# Designing a minibinder for bacterial 7-methyl-GTP pyrophosphatase

Target, 7-methyl-GTP pyrophosphatase: MPRLILASTSAYRRELLARLRLPFDVARPEVDETPLPGEWPTYLAERLAVSKARVIAERELGAFVIGSDQVAELGDRALGKPGSRDGAIAQLGAMSGREVRFRTAVCVQRHGDAPRIAMDTTTVRFRPLALAEIERYVDAEQPLDCAGSFKSEGLGITLFEAIDSSDPTALVGLPLIATARLLREAGFVLP

Starting binder: VEDWEELFEEAMELFDANADNPEARRFRRYFERYYYYYFDDGGYDDRPFMEFFLEFFRRRLRQ

In silico complex, binder last:
């Protein structure tokens, strides 16, 4: 059976991948995640997923490596981390009543092969939010290191009108439907 | 309030009147980060954000 490595230190991505019941190792990818000038969120997510898989695959020859990256966007612009309480309040205020798209890319690569790539887009629709609601949410969840200033897996669900998704695992961090397809194409037996 | 231009002018007046206040300068940076970046292309109704932002800014200045 081919060796499988997850190029991520995310506990969420590890727990998601474990659901496929394949043995795998974890490795930390060291890549520069800085967006290129003018780079669209979909290109950014794809490029980083590929880069994370490639840097591990180049040193772990013969292994298939899974890289993933997720970029949240409002309009056509990437959302960053708020950095502070007031920043989180302001960011949530800008998202109030609007759609936020999450672009979650996954790459499966073995060194010497062409990369296998897929992208999931999940749309989170925010209901109109009052200032007091936002303040209570930020104080309760403290999402200061989360791009978009919320956690959909936690209290953040109370801020939404809907989530439109073809794969609910993508928003969590790894699009498992696409991942399983790419792994089958790479020769893994799933189920 | 129905006219976003009035709300925008009101925000600019508050920034100018408090230009020496570090909190007001910080809020101007939030305004520039979120309003000009996410609304300036004209694709979305920005009046709800303007009302929200003025409420947030005024409350902060009174503290």
């Amino acid at each position: 059976m081919p060796r499988l490595i997850l190029a991520s230190t995310s506990a969420y991505r590890r727990e998601l991948l474990a659901r496929l019941r394949l043995p795998f190792d974890v490795a930390r990818p060291e890549v520069d995640e800085t967006p290129l000038p003018g780079e669209w969120p979909t290109y950014l997510a794809e490029r980083l997923a590929v880069s994370k898989a490639r840097v591990i695959a180049e040193r772990e020859l013969g292994a298939f490596v899974i890289g993933s990256d997720q970029v949240a966007e409002l309009g056509d612009r990437a959302l960053g981390k708020p950095g502070s309480r007031d920043g989180a309040i302001a960011q949530l205020g800008a998202m109030s009543g609007r759609e936020v798209r999450f672009r979650t890319a996954v790459c499966v690569q073995r060194h010497g092969d062409a990369p296998r790539i897929a992208m999931d887009t999940t749309t989170v629709r925010f209901r109109p939010l009052a200032l007091a609601e936002i303040e209570r949410y930020v104080d309760a969840e403290q999402p200061l290191d989360c791009a978009g200033s919320f956690k959909s897996e936690g209290l953040g669900i109370t801020l939404f009108e809907a989530i439109d998704s073809s794969d609910p695992t993508a928003l969590v961090g790894l699009p498992l439907i696409a991942t399983a397809r790419l792994l089958r194409e790479a020769g893994f037996v799933l189920p | 309030v129905e006219d976003w231009e009035e709300l925008f002018e009101e925000a600019m007046e508050l920034f100018d009147a408090n230009a020496d206040n570090p909190e007001a300068r910080r809020f101007r940076r939030y305004f520039e980060r979120y309003y000009y970046y996410y609304f300036d292309d004209g694709g979305y109704d920005d009046r709800p954000f303007m009302e929200f932002f003025l409420e947030f800014f005024r409350r902060r200045l009174r503290q």

Every structure and outcome here is a computed prediction, not a laboratory measurement.

## Variant 1

Q: The starting binder is the first template. Its Y38 rests against target L74, R77 and L79 and hydrogen-bonds to the A78 backbone and, through its own backbone, to R98. What does Y38->F do?

A: It is predicted to weaken binding, and no reliable pose emerges. The missing hydroxyl may be what secures the ring to target A78.

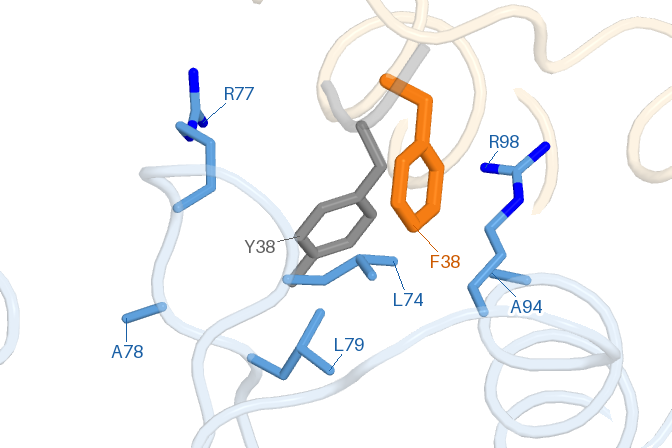
Y38->F, with the old side chain gray, the new one orange, and target residues including L74, R77, A78 and L79 blue. Dashes in these pictures mark polar contacts in a single prediction; the text follows the consensus of the predictions, so the two can differ.

## Variant 2

Q: Binder E23 lies near the similarly charged target D86, and binder Y37 touches target R77. How do E23->K and Y37->N fare?

A: The pair ranks better and enters the template. K23 has no lasting target contact, while N37 still touches R77 and adds a backbone hydrogen bond. Either that bond or reduced repulsion could be responsible.

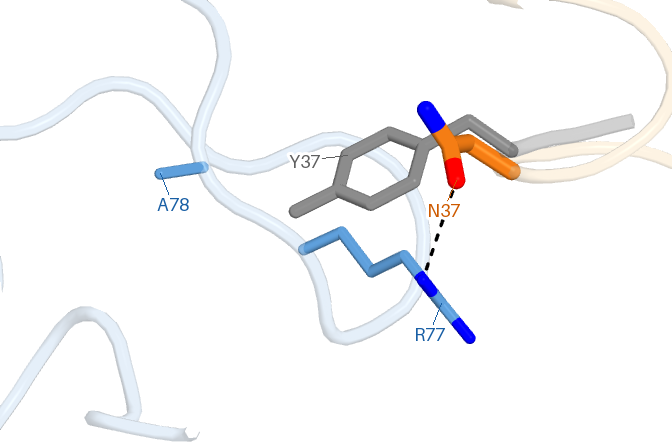
Y37->N beside target R77 and A78.

## Variant 3

Q: Binder Y34 covers target A90, Q91 and A94, hydrogen-bonding to Q91. Binder Y44 meets target R98, and binder E55 meets target L131. What follows from Y34->H, Y44->W and E55->R?

A: The modelled interaction gets much weaker, leaving the binder's placement uncertain. Histidine may cover the alanines poorly, but no substitution is isolated.

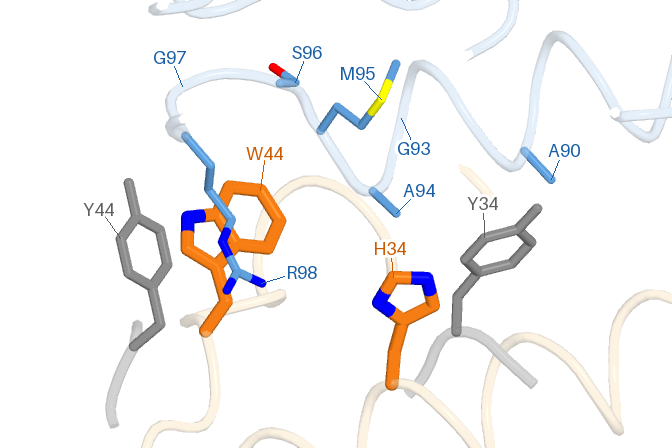
Y34->H and Y44->W, overlaid on the template's pose, near target A90, A94 and R98.

## Variant 4

Q: Binder loop residue D40 has no persistent target contact. Does D40->E matter?

A: This variant is predicted to bind far worse and has no dependable pose. The contacts do not explain why one extra methylene costs so much.

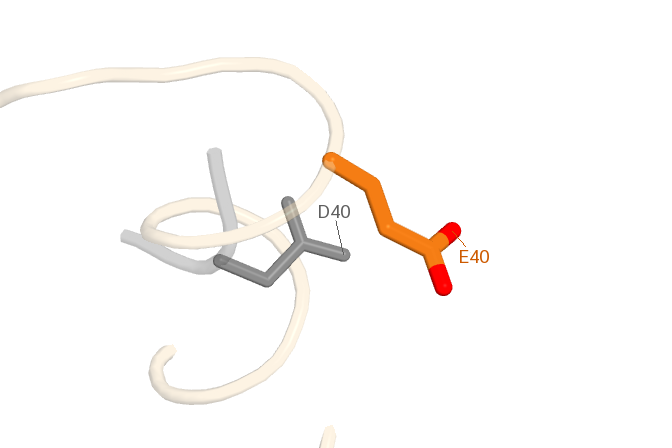
D40->E, overlaid on the template's pose.

## Variant 5

Q: Binder R26 grazes target D86, binder Y34 covers target A90, Q91 and A94, and binder F52 sits among target I89, G93, L131 and I134. What about R26->H, Y34->Q and F52->I?

A: The combination ranks far worse. In an altered pose, H26 hydrogen-bonds to D86, Q34 disengages, and I52 moves to target A94 and R98. Losing two aromatic rings probably outweighs the new bond.

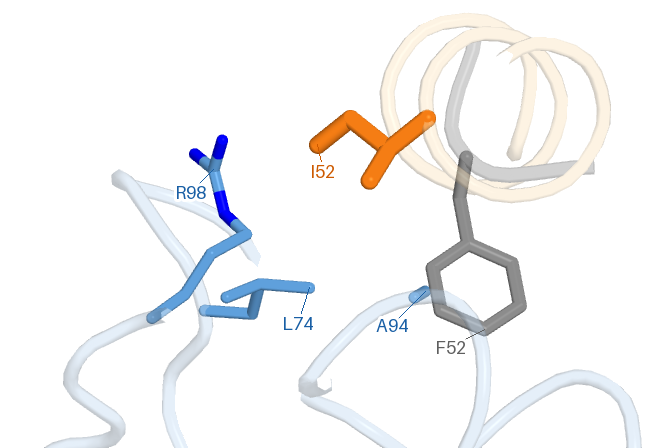
F52->I near target L74, A94 and R98, with the template overlaid on the variant's pose.

## Variant 6

Q: Binder Y38 holds the target loop around A78, binder E55 touches target L131, and binder F56 spans target D86, I89, A90 and L131. What do Y38->I, E55->K and F56->I do?

A: They are predicted to weaken binding greatly. No convincing complex forms, perhaps because isoleucine replaces neither a broad ring nor a hydroxyl, though the charge reversal could contribute.

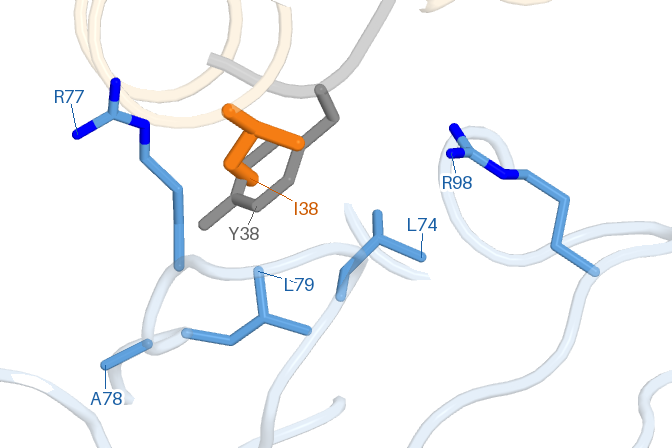
Y38->I beside target L74, R77, A78, L79 and R98.

## Variant 7

Q: Binder R26 brushes target D86, binder F49 lies over target G93 and A94, and binder F52 contacts target I89, G93, L131 and I134. How do R26->W, F49->L and F52->H fare?

A: Predicted binding is much weaker, and the pose is unresolved. Placing polar histidine in a hydrophobic patch is one plausible cause.

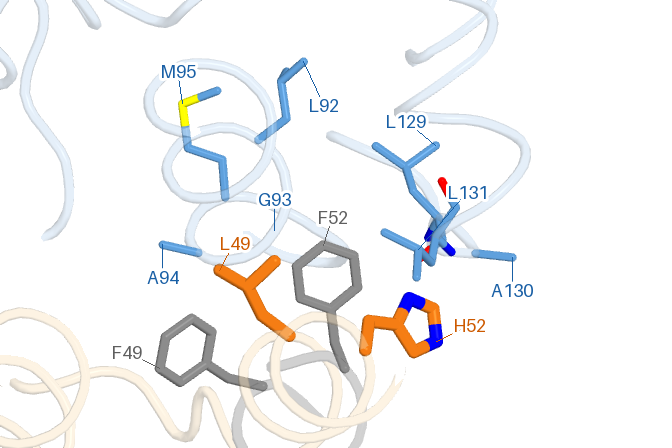
F52->H and F49->L, overlaid on the template's pose, near target G93, A94 and L131.

## Variant 8

Q: Binder Y34 and F56 both border target A90, with Y34 hydrogen-bonded to target Q91, while binder Y44 leans on target R98. What follows from Y34->F, Y44->E and F56->H?

A: The variant ranks far worse and cannot be placed reliably. The lost hydroxyl, the lost ring at 44 or the added polarity at 56 might each matter.

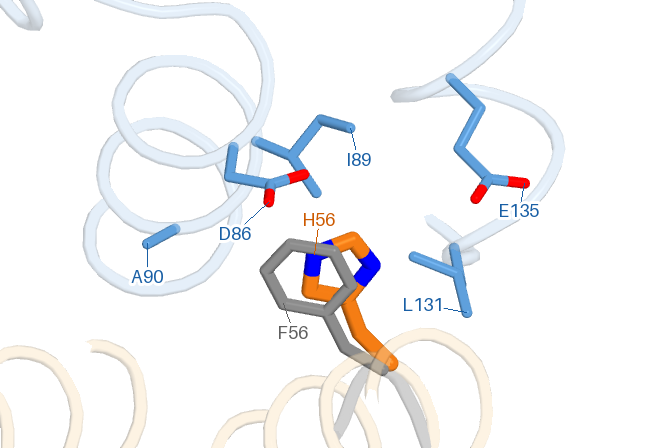
F56->H, overlaid on the template's pose, near target D86, I89, A90 and L131.

## Variant 9

Q: Binder F27 rests against target D86. What does F27->L do?

A: The variant is predicted to bind much more tightly and becomes the template. L27 keeps the D86 contact, while binder F56 leaves target A90. A smaller side chain may fit more easily here, but the contacts do not explain so large a gain.

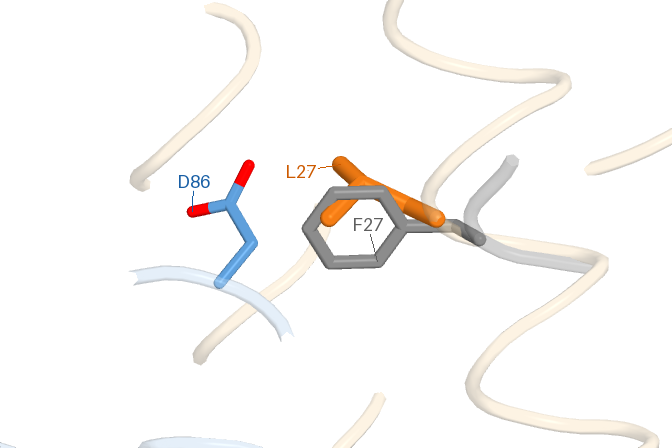
F27->L beside target D86.

## Variant 10

Q: Binder Y30 hydrogen-bonds to target S84 and covers D86, G87 and A90. Binder Y36 has no stable target partner, and binder D40 skims target R77. What about Y30->L, Y36->E and D40->E?

A: The modelled interaction gets stronger, so all three join the template. L30 touches only D86 and G87, and neither glutamate engages steadily. The S84 bond appears dispensable, and D40->E, costly in variant 4, is accommodated in this setting.

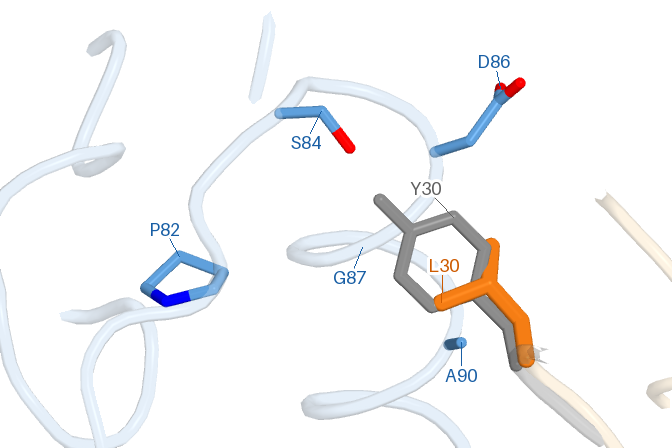
Y30->L near target S84, D86, G87 and A90.

## Variant 11

Q: Binder D41 lacks a regular target contact, binder F53 just reaches target A90, and binder F56 meets target D86, I89 and L131. How do D41->E, F53->M and F56->L fare?

A: They rank far worse. E41 stays unengaged, M53 settles against A90, and L56 loses D86, although binder R60 gains a salt bridge to target E135. Reduced coverage at 56 may contribute.

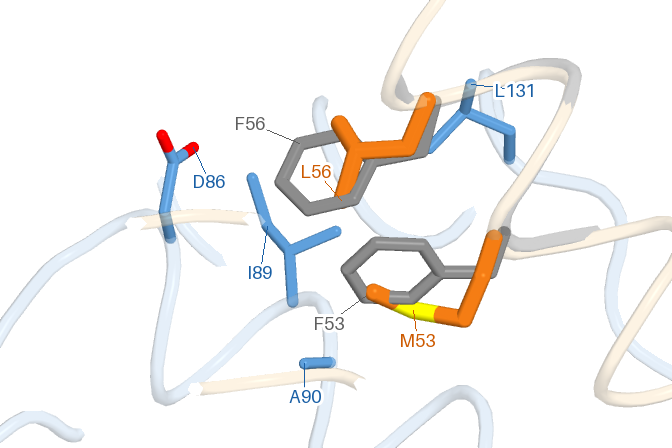
F56->L and F53->M near target D86, I89, A90 and L131.

## Variant 12

Q: Binder F53 only brushes target A90. What does F53->M do alone?

A: It is predicted to weaken binding, despite fuller contact between M53 and A90. The ring may support the binder's own core. The larger drop in variant 11 suggests that its other substitutions add a cost.

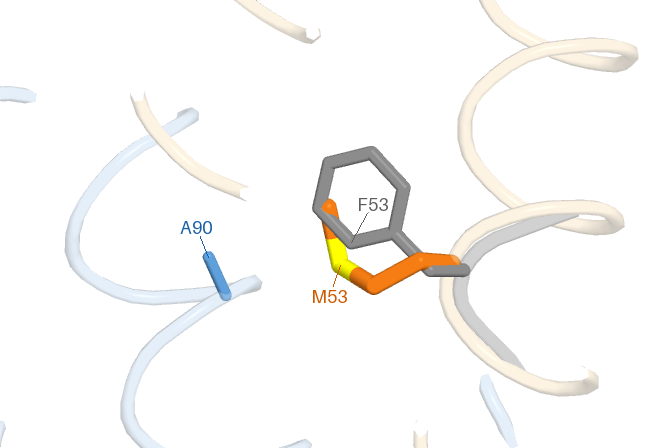
F53->M beside target A90.

## Variant 13

Q: Binder loop residue D45 makes no sustained target contact. Does D45->T matter?

A: The variant ranks worse. T45 remains unengaged, but binder Y38 loses target R77 and its hydrogen bonds to A78 and R98. Binder D41 gains contact with R77, and binder F53 and F56 with target A90. D45 may help position Y38 indirectly.

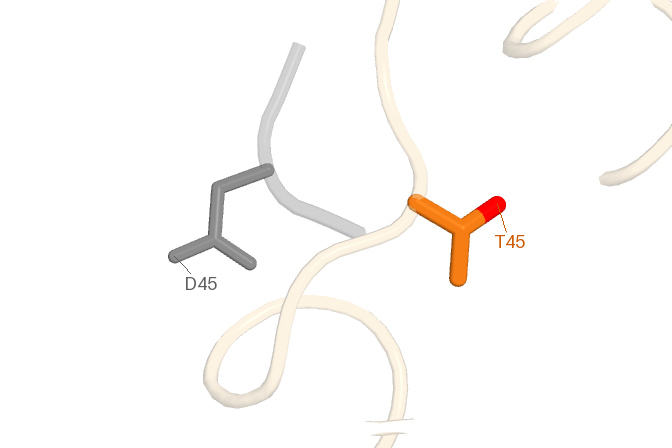
D45->T, with the template overlaid on the variant's pose.

## Variant 14

Q: Binder Y38 nestles against target L74, R77 and L79, bonding to A78 and R98, while binder D41 and D45 lack steady target partners. What follows from Y38->A, D41->E and D45->T?

A: The modelled interaction gets weaker. A38 scarcely reaches R98, E41 approaches the negative target D76, and binder L27 and F39 lose their target contacts. New contacts, including a salt bridge from binder E40 to R77, apparently cannot compensate.

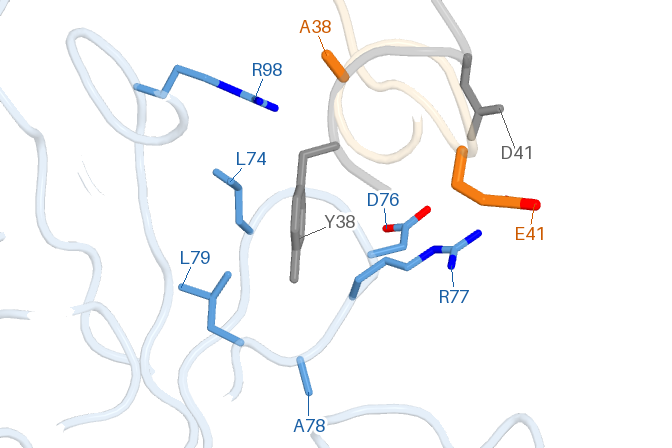
Y38->A and D41->E near target L74, D76, R77 and R98.

## Variant 15

Q: Binder E9 has no consistent target contact, binder F39 touches target A94 and R98, and binder F56 meets target D86, I89 and L131. What about E9->D, F39->R and F56->L?

A: This variant is predicted to bind far more weakly. D9 and R39 are unengaged, L56 loses D86, and binder Y38 loses target L74, R77 and A78. Arginine at 39 may be unwelcome near the positive R98, though F56->L also features in variant 11's large drop.

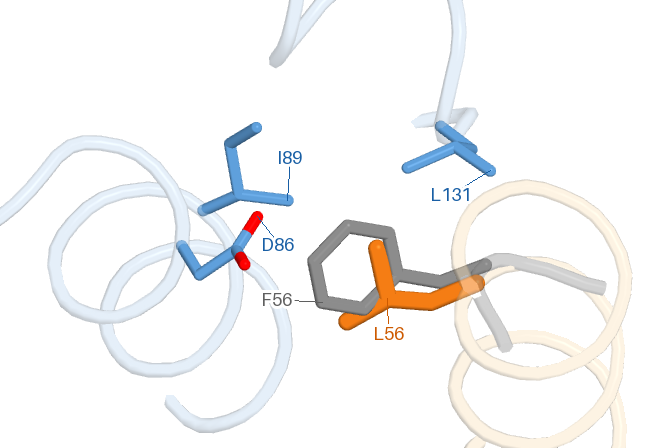
F56->L beside target D86, I89 and L131.

## Variant 16

Q: Neither binder D41 nor D45 touches the target steadily. How do D41->E and D45->T fare with Y38 retained?

A: The pair is predicted to bind worse. T45 grazes target R98, binder Y38 loses its hydrogen bonds, and binder F39 leaves target A94. As in variant 13, changing the loop seems to unsettle nearby contacts.

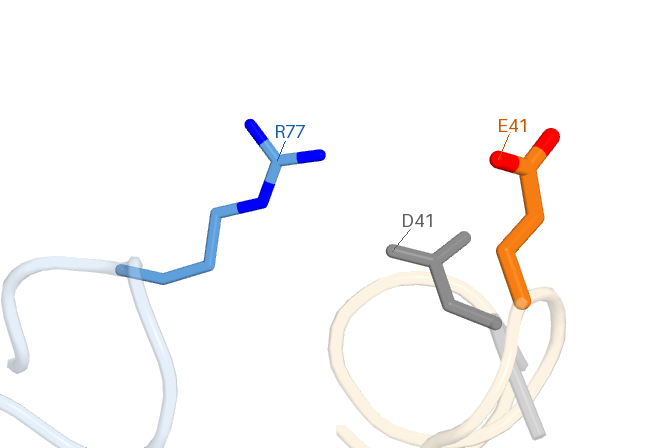
D41->E near target R77.

## Variant 17

Q: Binder D41 is unengaged, binder E55 touches target L131, and binder R60 forms a salt bridge with target D86 near the positive R85. What do D41->G, E55->K and R60->G do?

A: The variant ranks far worse, with no trustworthy pose. Glycine cannot form the salt bridge and may loosen the backbone, but the individual effects are unknown.

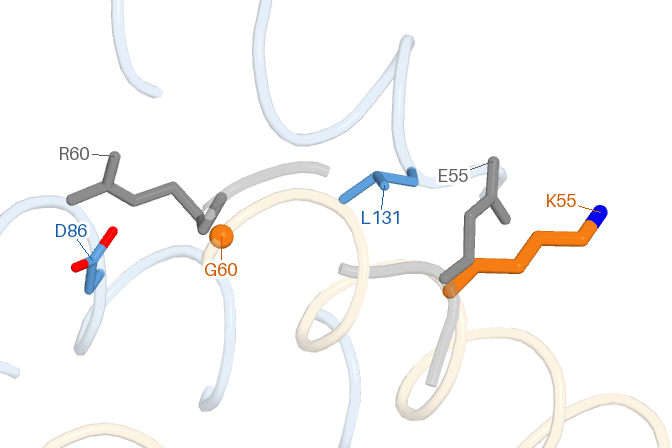
R60->G and E55->K, overlaid on the template's pose, near target D86 and L131.

## What the predictions favor

Variant 10 is the best design overall and is predicted to bind far better than the start. It carries E23->K, F27->L, Y30->L, Y36->E, Y37->N and D40->E.

Final binder: VEDWEELFEEAMELFDANADNPKARRLRRLFERYYENYFEDGGYDDRPFMEFFLEFFRRRLRQ

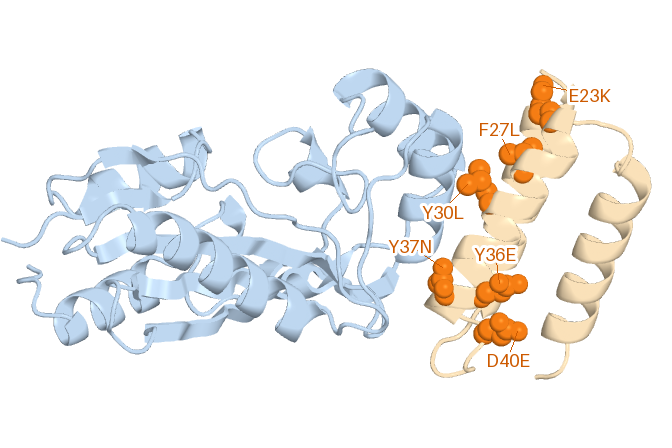
The final complex, with the target pale blue, the binder pale orange and the substituted side chains as orange spheres.

The predictions favor aromatic cover for the target helix bearing A90, G93 and A94, whose small residues leave room for rings. Binder Y34, F39 and F49 lie there, while F52 and F56 reach the hydrophobic target I89 and L131, and binder Y44 meets target R98. Support for these rings comes from combined substitutions. Single substitutions favor tyrosine over phenylalanine at binder position 38, phenylalanine over methionine at 53 and, strongly, leucine over phenylalanine at 27.

Around target D86, the favored binder has leucines at 27 and 30 and no negative charge at 23. Binder R60 and R59 supply salt bridges to target D86 and E135, respectively, and binder N37 makes a backbone hydrogen bond with target R77.

The predictions discourage swapping the central rings for smaller or charged side chains. They also argue against treating the binder loop as freely changeable, since D45 matters even without a steady target contact.